The target is a bacterial PIN domain-containing protein, or possibly one domain of it: MRVFLDANILFSAAKSDGAVRAMLQLLVDRGHDCRADAYVVAEARRNLTAKGPEALDVLNTLLADLQIAAATPAAEQSGDLDWLPEKDRPVLAAAIRLACEVLVTGDRTHFGPGYGQTFGGVTIHSPRSLVEQLLA

The starting binder is a nanobody, numbered sequentially along its chain: EVQLVESGGGLVQAGGSLRLSCVASGIDISNRALAWYRQPPGNERDWVATIFIDILVYADSVKGRFTVSRDNAKNTLYLQMNSLEPEDTATYYCWDINNNIWGQGTLVTVSS

Computed backbone of the complex, before any changes:
């Protein structure tokens, strides 16, 4: 399964040995294709630099197991994106452009209205809902 | 090196209860996806239950009768089996989903 990781997933997995890190490890261990782009990686690095710089080395270790793409140019962002705040549109657009089947994000406020829905072939999951699907 | 060792199997009368244990070494079970499977005599392995963090999933045939739990301090996964029926007779295995590693199994026989 091709899975695009939002910045908050990278942040949470790097910052603590919790459920999000365990989910990412399960995805990698079972051979899923975990993807990110420079846009979400840069956001995760900024947030760790501000809130938990000690975890930056952990982030670098986690990124080694991922497929990291260049950010999506604004002219190439396509799909039904208007329901999202402007800063979140590149995330869904990247998941669509990279032909991911899933976008996993912990952002209930902005992505929450899209949980369980499919946009351009990409189904949006919370960490919990993705794990429940993997275990069923 | 990851190892899983099941124990607690035995002979029990229908309607009885049994608690199985799976002791893990080489992993920390608190952050792994772990499952119970069972193999009835002459049949394939059937899924019983899965635990991951606080997510518990059960096969329909065991819901309400079986409970999965773990003790992180002992690195041990449990299967509490209540209201046992003869069709629950099987060898029970624990499975580390992340590493694709199985235990050797423990036999449960439920007599009528």
């Amino acid at each position: 399964m091709r899975v695009f990781l939002d910045a908050n997933i990278l942040f949470s997995a790097a910052k603590s040995d919790g459920a999000v890190r365990a989910m990412l490890q399960l995805l990698v261990d079972r051979g899923h294709d975990c993807r990110a782009d420079a846009y979400v990686v840069a956001e995760a690095r900024r947030n760790l630099t501000a809130k938990g710089p000690e975890a930056l080395d952990v982030l670098n270790t986690l990124l080694a197991d991922l497929q990291i793409a260049a950010a999506t140019p604004a002219a190439e962002q396509s799909g039904d994106l208007d329901w999202l705040p402007e800063k979140d549109r590149p995330v869904l657009a990247a998941a669509i452009r990279l032909a991911c089947e899933v976008l996993v994000t912990g952002d209930r406020t902005h992505f929450g209205p899209g949980y369980g829905q499919t946009f351009g072939g990409v189904t949006i999951h919370s960490p919990r809902s993705l794990v429940e699907q993997l275990l069923a | 090196e990851v190892q899983l060792v099941e124990s607690g199997g035995g002979l029990v009368q229908a309607g009885g209860s049994l608690r199985l244990s799976c002791v893990a070494s080489g992993i920390d079970i608190s952050n792994r996806a772990l499952a119970w499977y069972r193999q009835p005599p002459g049949n394939e392995r059937d899924w019983v239950a899965t635990i991951f963090i606080d997510i518990l999933v059960y096969a329909d045939s065991v819901k309400g009768r079986f409970t999965v739990s773990r003790d992180n301090a002992k690195n041990t996964l449990y299967l509490q089996m209540n209201s046992l029926e003869p069709e629950d007779t099987a060898t029970y295995y624990c499975w580390d989903i992340n590493n694709n590693i199985w235990g050797q199994g423990t036999l449960v026989t439920v007599s009528s």

Every structure here, and every gain, loss or tie in affinity, is a computational estimate rather than a measurement.

What does F52W do to the starting design? Predicted affinity decreases sharply. Phe52, in the binder's CDR2, lies against a hydrophobic patch formed by the target's Ala22, Met23, Leu26, Val131 and Leu135. With tryptophan, no reliable bound arrangement emerges, perhaps because the larger ring does not fit there.

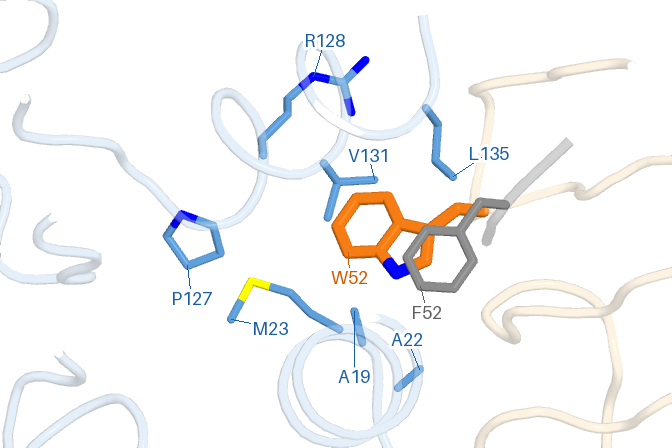
F52W near target Ala22, Met23, Val131 and Leu135, with the old side chain gray, the new one orange and target residues blue. Dashes in these pictures mark polar contacts in a single prediction; only those that persist from model to model count as bonds in the text.

How does N98R, in CDR3, compare with the starting design? It is predicted to destabilize the complex greatly. The binder's Asn98 rests against the target's Asp29 and hydrogen-bonds to it. Arginine could in principle pair with that acid, but the mutant cannot be placed with confidence, suggesting that a short polar side chain fits better.

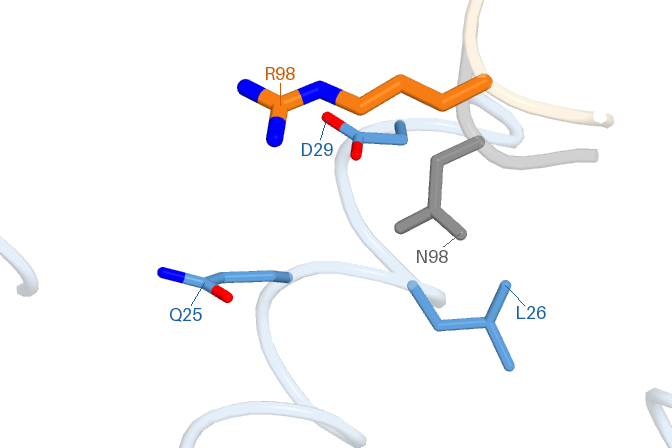
N98R beside target Gln25, Leu26 and Asp29.

What follows from I55L in CDR2? A large decrease in predicted affinity. The binder's Ile55 nestles against the target's Arg128, Val131 and Glu132, whereas the leucine mutant has no dependable binding mode. These side chains match in size but branch differently, so shape may matter as well as hydrophobicity.

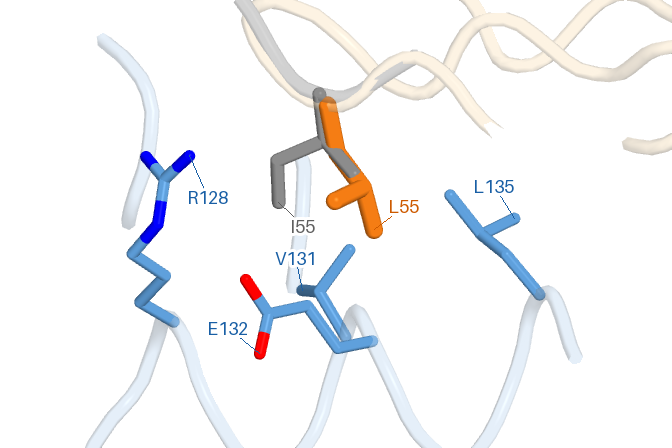
I55L overlaid on the earlier design's pose, near target Arg128, Val131 and Glu132.

And I55R at the same position? This replacement is also predicted to destabilize the complex severely, leaving its geometry uncertain. Arginine might reach the target's Glu132, but it would also bring positive charge near Arg128. Taken with leucine, the result suggests a preference for isoleucine's compact, branched shape.

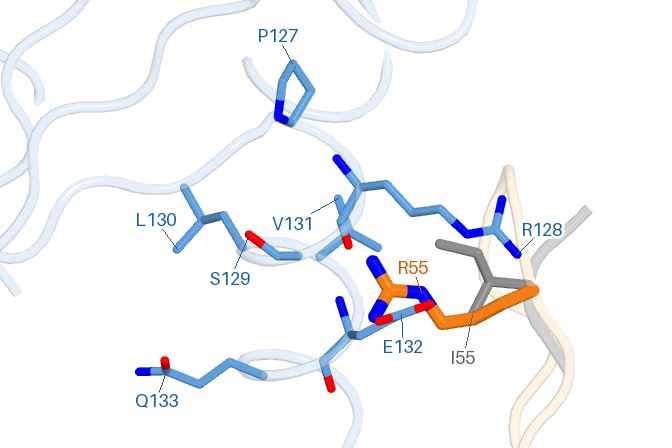
I55R overlaid on the earlier design's pose, with target residues Pro127 through Gln133.

How does N31K, in CDR1, fare? Predicted affinity increases, and this mutant becomes the current lead. The binder's Asn31 only grazed the target's Ala22, while the longer, positively charged Lys31 forms a salt bridge with Asp17 in a target loop. That new pairing probably explains the gain, although the binder's Ile97 also picks up packing against the target's Arg30.

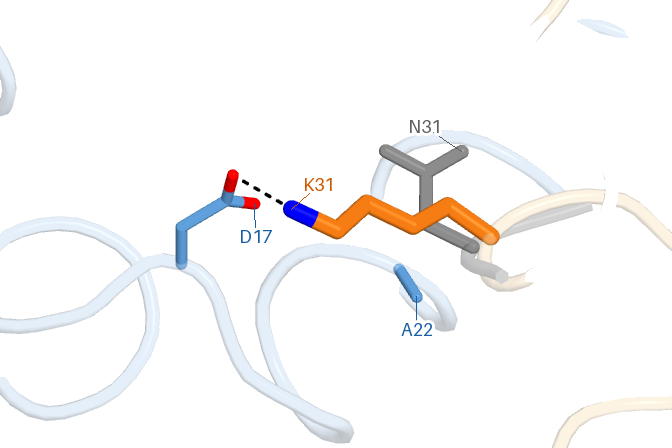
N31K with target Asp17 and Ala22.

What happens when N98R is added to the design carrying Lys31? Predicted affinity decreases steeply. In the current lead, the binder's Asn98 lies against the target's Leu26 as well as Asp29, and retains its hydrogen bond. Arginine again yields no trustworthy model of the complex.

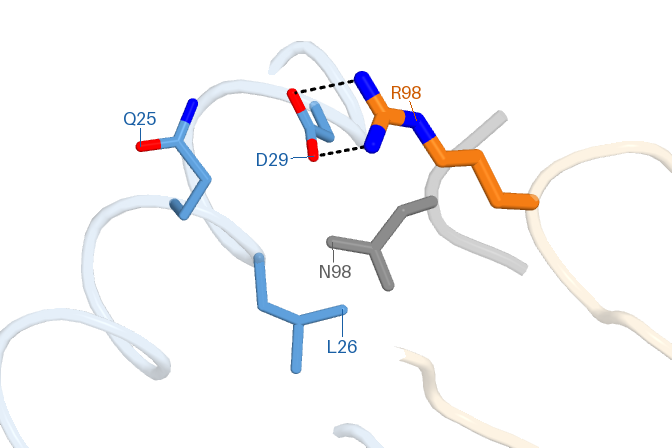
N98R near target Gln25, Leu26 and Asp29.

What is the effect of A33P in CDR1? The complex is predicted to be far less stable. The binder's small Ala33 sits against the target's Leu26, and with proline the binding mode is unresolved. Proline restricts the backbone and lacks an amide hydrogen, so it may distort this part of the nanobody.

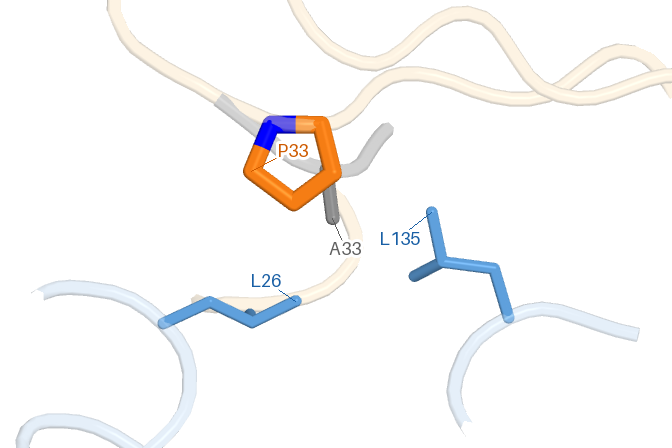
A33P with target Leu26 and Leu135.

Where does V57Q, in CDR2, leave the design? It is predicted to stabilize the complex, and it joins Lys31 in the current lead. The binder's Val57 just brushed the target's Leu135 and Ala136, and Gln57 brushes these and Glu132. A polar side chain may suit the edge of the interface, but such faint contacts do not explain the gain.

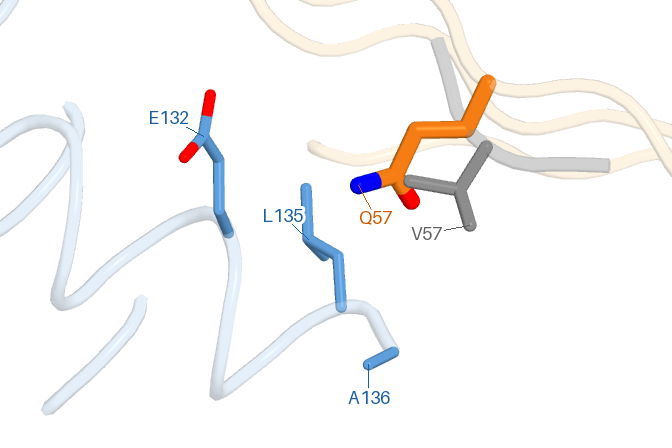
V57Q near target Glu132, Leu135 and Ala136.

With Lys31 and Gln57 in place, what does N98R do? It is predicted to destabilize the complex heavily. The binder gives up Asn98, with its packing on the target's Leu26 and Asp29 and its hydrogen bond to Asp29, and no convincing arrangement takes shape with arginine.

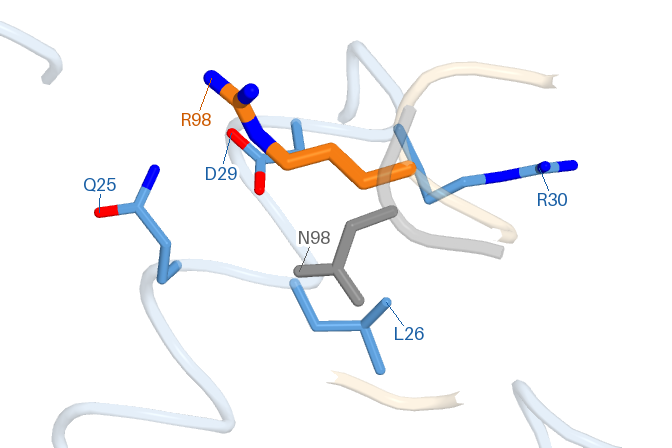
N98R overlaid on the earlier design's pose, beside target Gln25, Leu26, Asp29 and Arg30.

How about N99S, one position further along CDR3? Predicted affinity increases, so Ser99 is carried forward with Lys31 and Gln57. Neither asparagine nor serine makes a persistent contact with the target here. An effect on the loop's shape is possible, but the contacts offer no explanation.

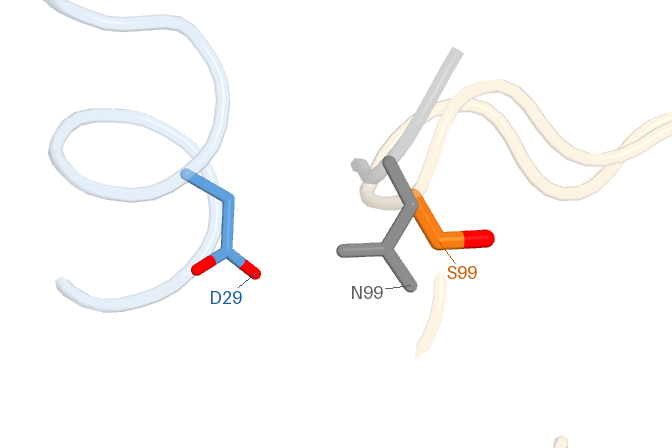
N99S shown with target Asp29.

What comes of I53M in CDR2? Predicted affinity is essentially unchanged, and the current lead keeps isoleucine. The binder's Ile53 covers the target's Ala19 and Ala22, and methionine covers both while extending to Gly18. This shallow surface seems to accept either hydrophobic side chain, with no evident benefit from the extra reach.

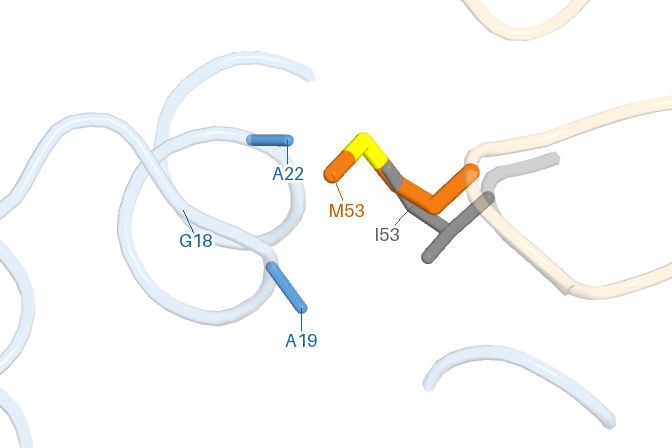
I53M against target Gly18, Ala19 and Ala22.

How does N98R behave next to Ser99? Once more, the decrease in predicted affinity is large. The binder's Asn98 still meets the target's Leu26 and hydrogen-bonds to Asp29, while the arginine mutant has no credible placement. The same result in each background points to a poor local fit, despite the complementary charge.

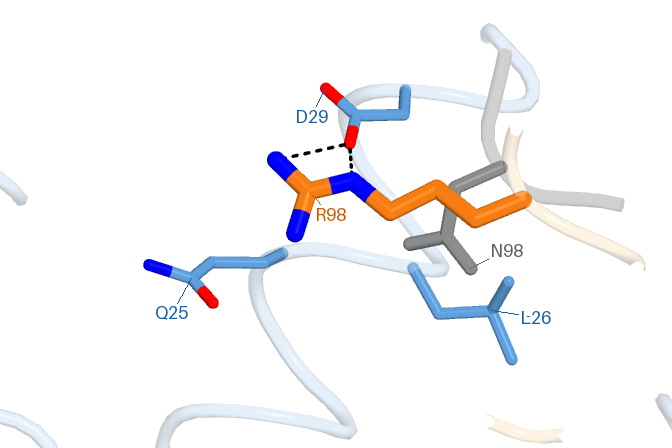
N98R alongside target Gln25, Leu26 and Asp29.

What does T50W, in CDR2, bring? It is predicted to destabilize the complex substantially. Tryptophan contacts the target's Leu135 as the binder's Thr50 did, but the binder's Ile55 loses its packing on the target's Val131. The bulky ring may push CDR2 away from its close fit.

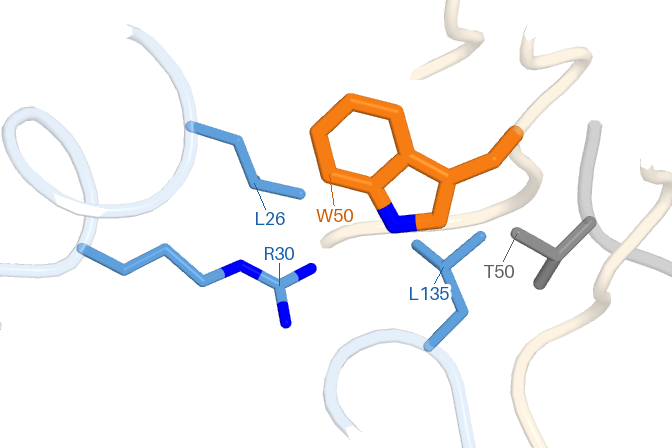
T50W with target Leu26, Arg30 and Leu135.

What is the result of F52L? Predicted affinity decreases by a wide margin. The binder's Leu52 keeps the target's Ala22 and Val131 but no longer reaches Met23, Leu26 or Leu135. The salt bridge from binder Asp54 to target Arg128 also disappears, and a new hydrogen bond from binder Gln57 to the backbone of target Glu132 does not compensate. Since tryptophan also fared poorly, the patch appears well matched to phenylalanine's size and shape.

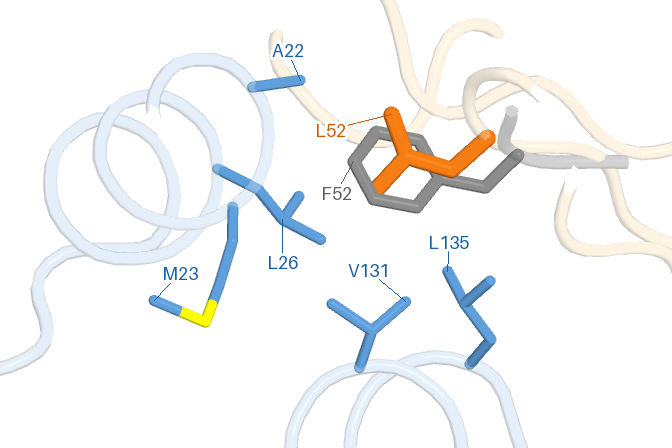
F52L among target Ala22, Met23, Leu26, Val131 and Leu135.

How does I97V, in CDR3, compare with the current lead? Predicted affinity stays about level, and Ile97 is retained. Both versions of the binder residue make a backbone hydrogen bond to the target's Arg30, which plausibly explains why trimming the side chain matters little.

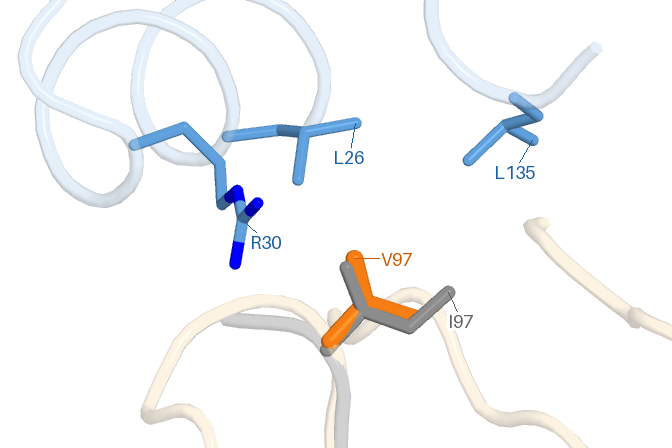
I97V near target Leu26, Arg30 and Leu135.

The best design overall is N31K+V57Q+N99S, with a confidently modelled interface and a predicted affinity far above that of the starting nanobody: EVQLVESGGGLVQAGGSLRLSCVASGIDISKRALAWYRQPPGNERDWVATIFIDILQYADSVKGRFTVSRDNAKNTLYLQMNSLEPEDTATYYCWDINSNIWGQGTLVTVSS

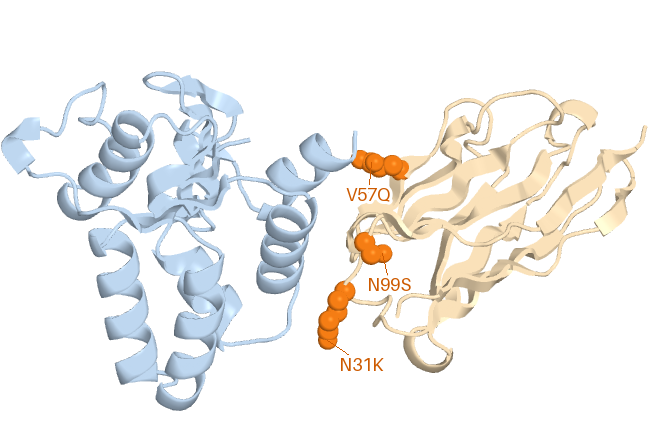
The whole final complex, with the target pale blue, the binder pale orange and the side chains of N31K+V57Q+N99S as orange spheres.

The predictions favor a binder that fits closely over the target's helical, hydrophobic patch of Ala22, Met23, Leu26, Val131 and Leu135. On the binder, that means phenylalanine at 52, isoleucine at 55, and small residues such as Thr50 and Ala33. Position 53 accepts isoleucine or methionine, and position 97 accepts isoleucine or valine, with its backbone hydrogen bond to the target's Arg30 intact.

Around this core, the models favor polar partners for the target's charged residues: binder Lys31 for Asp17, binder Asp54 for Arg128, and the short, neutral binder Asn98 for Asp29. The binder's Gln57 and Ser99 are also preferred, for reasons the contacts leave open. The replacements predicted to be worth avoiding are tryptophan at 50 or 52, leucine at 52 or 55, proline at 33, and arginine at 55 or 98, even with an acidic target residue close by.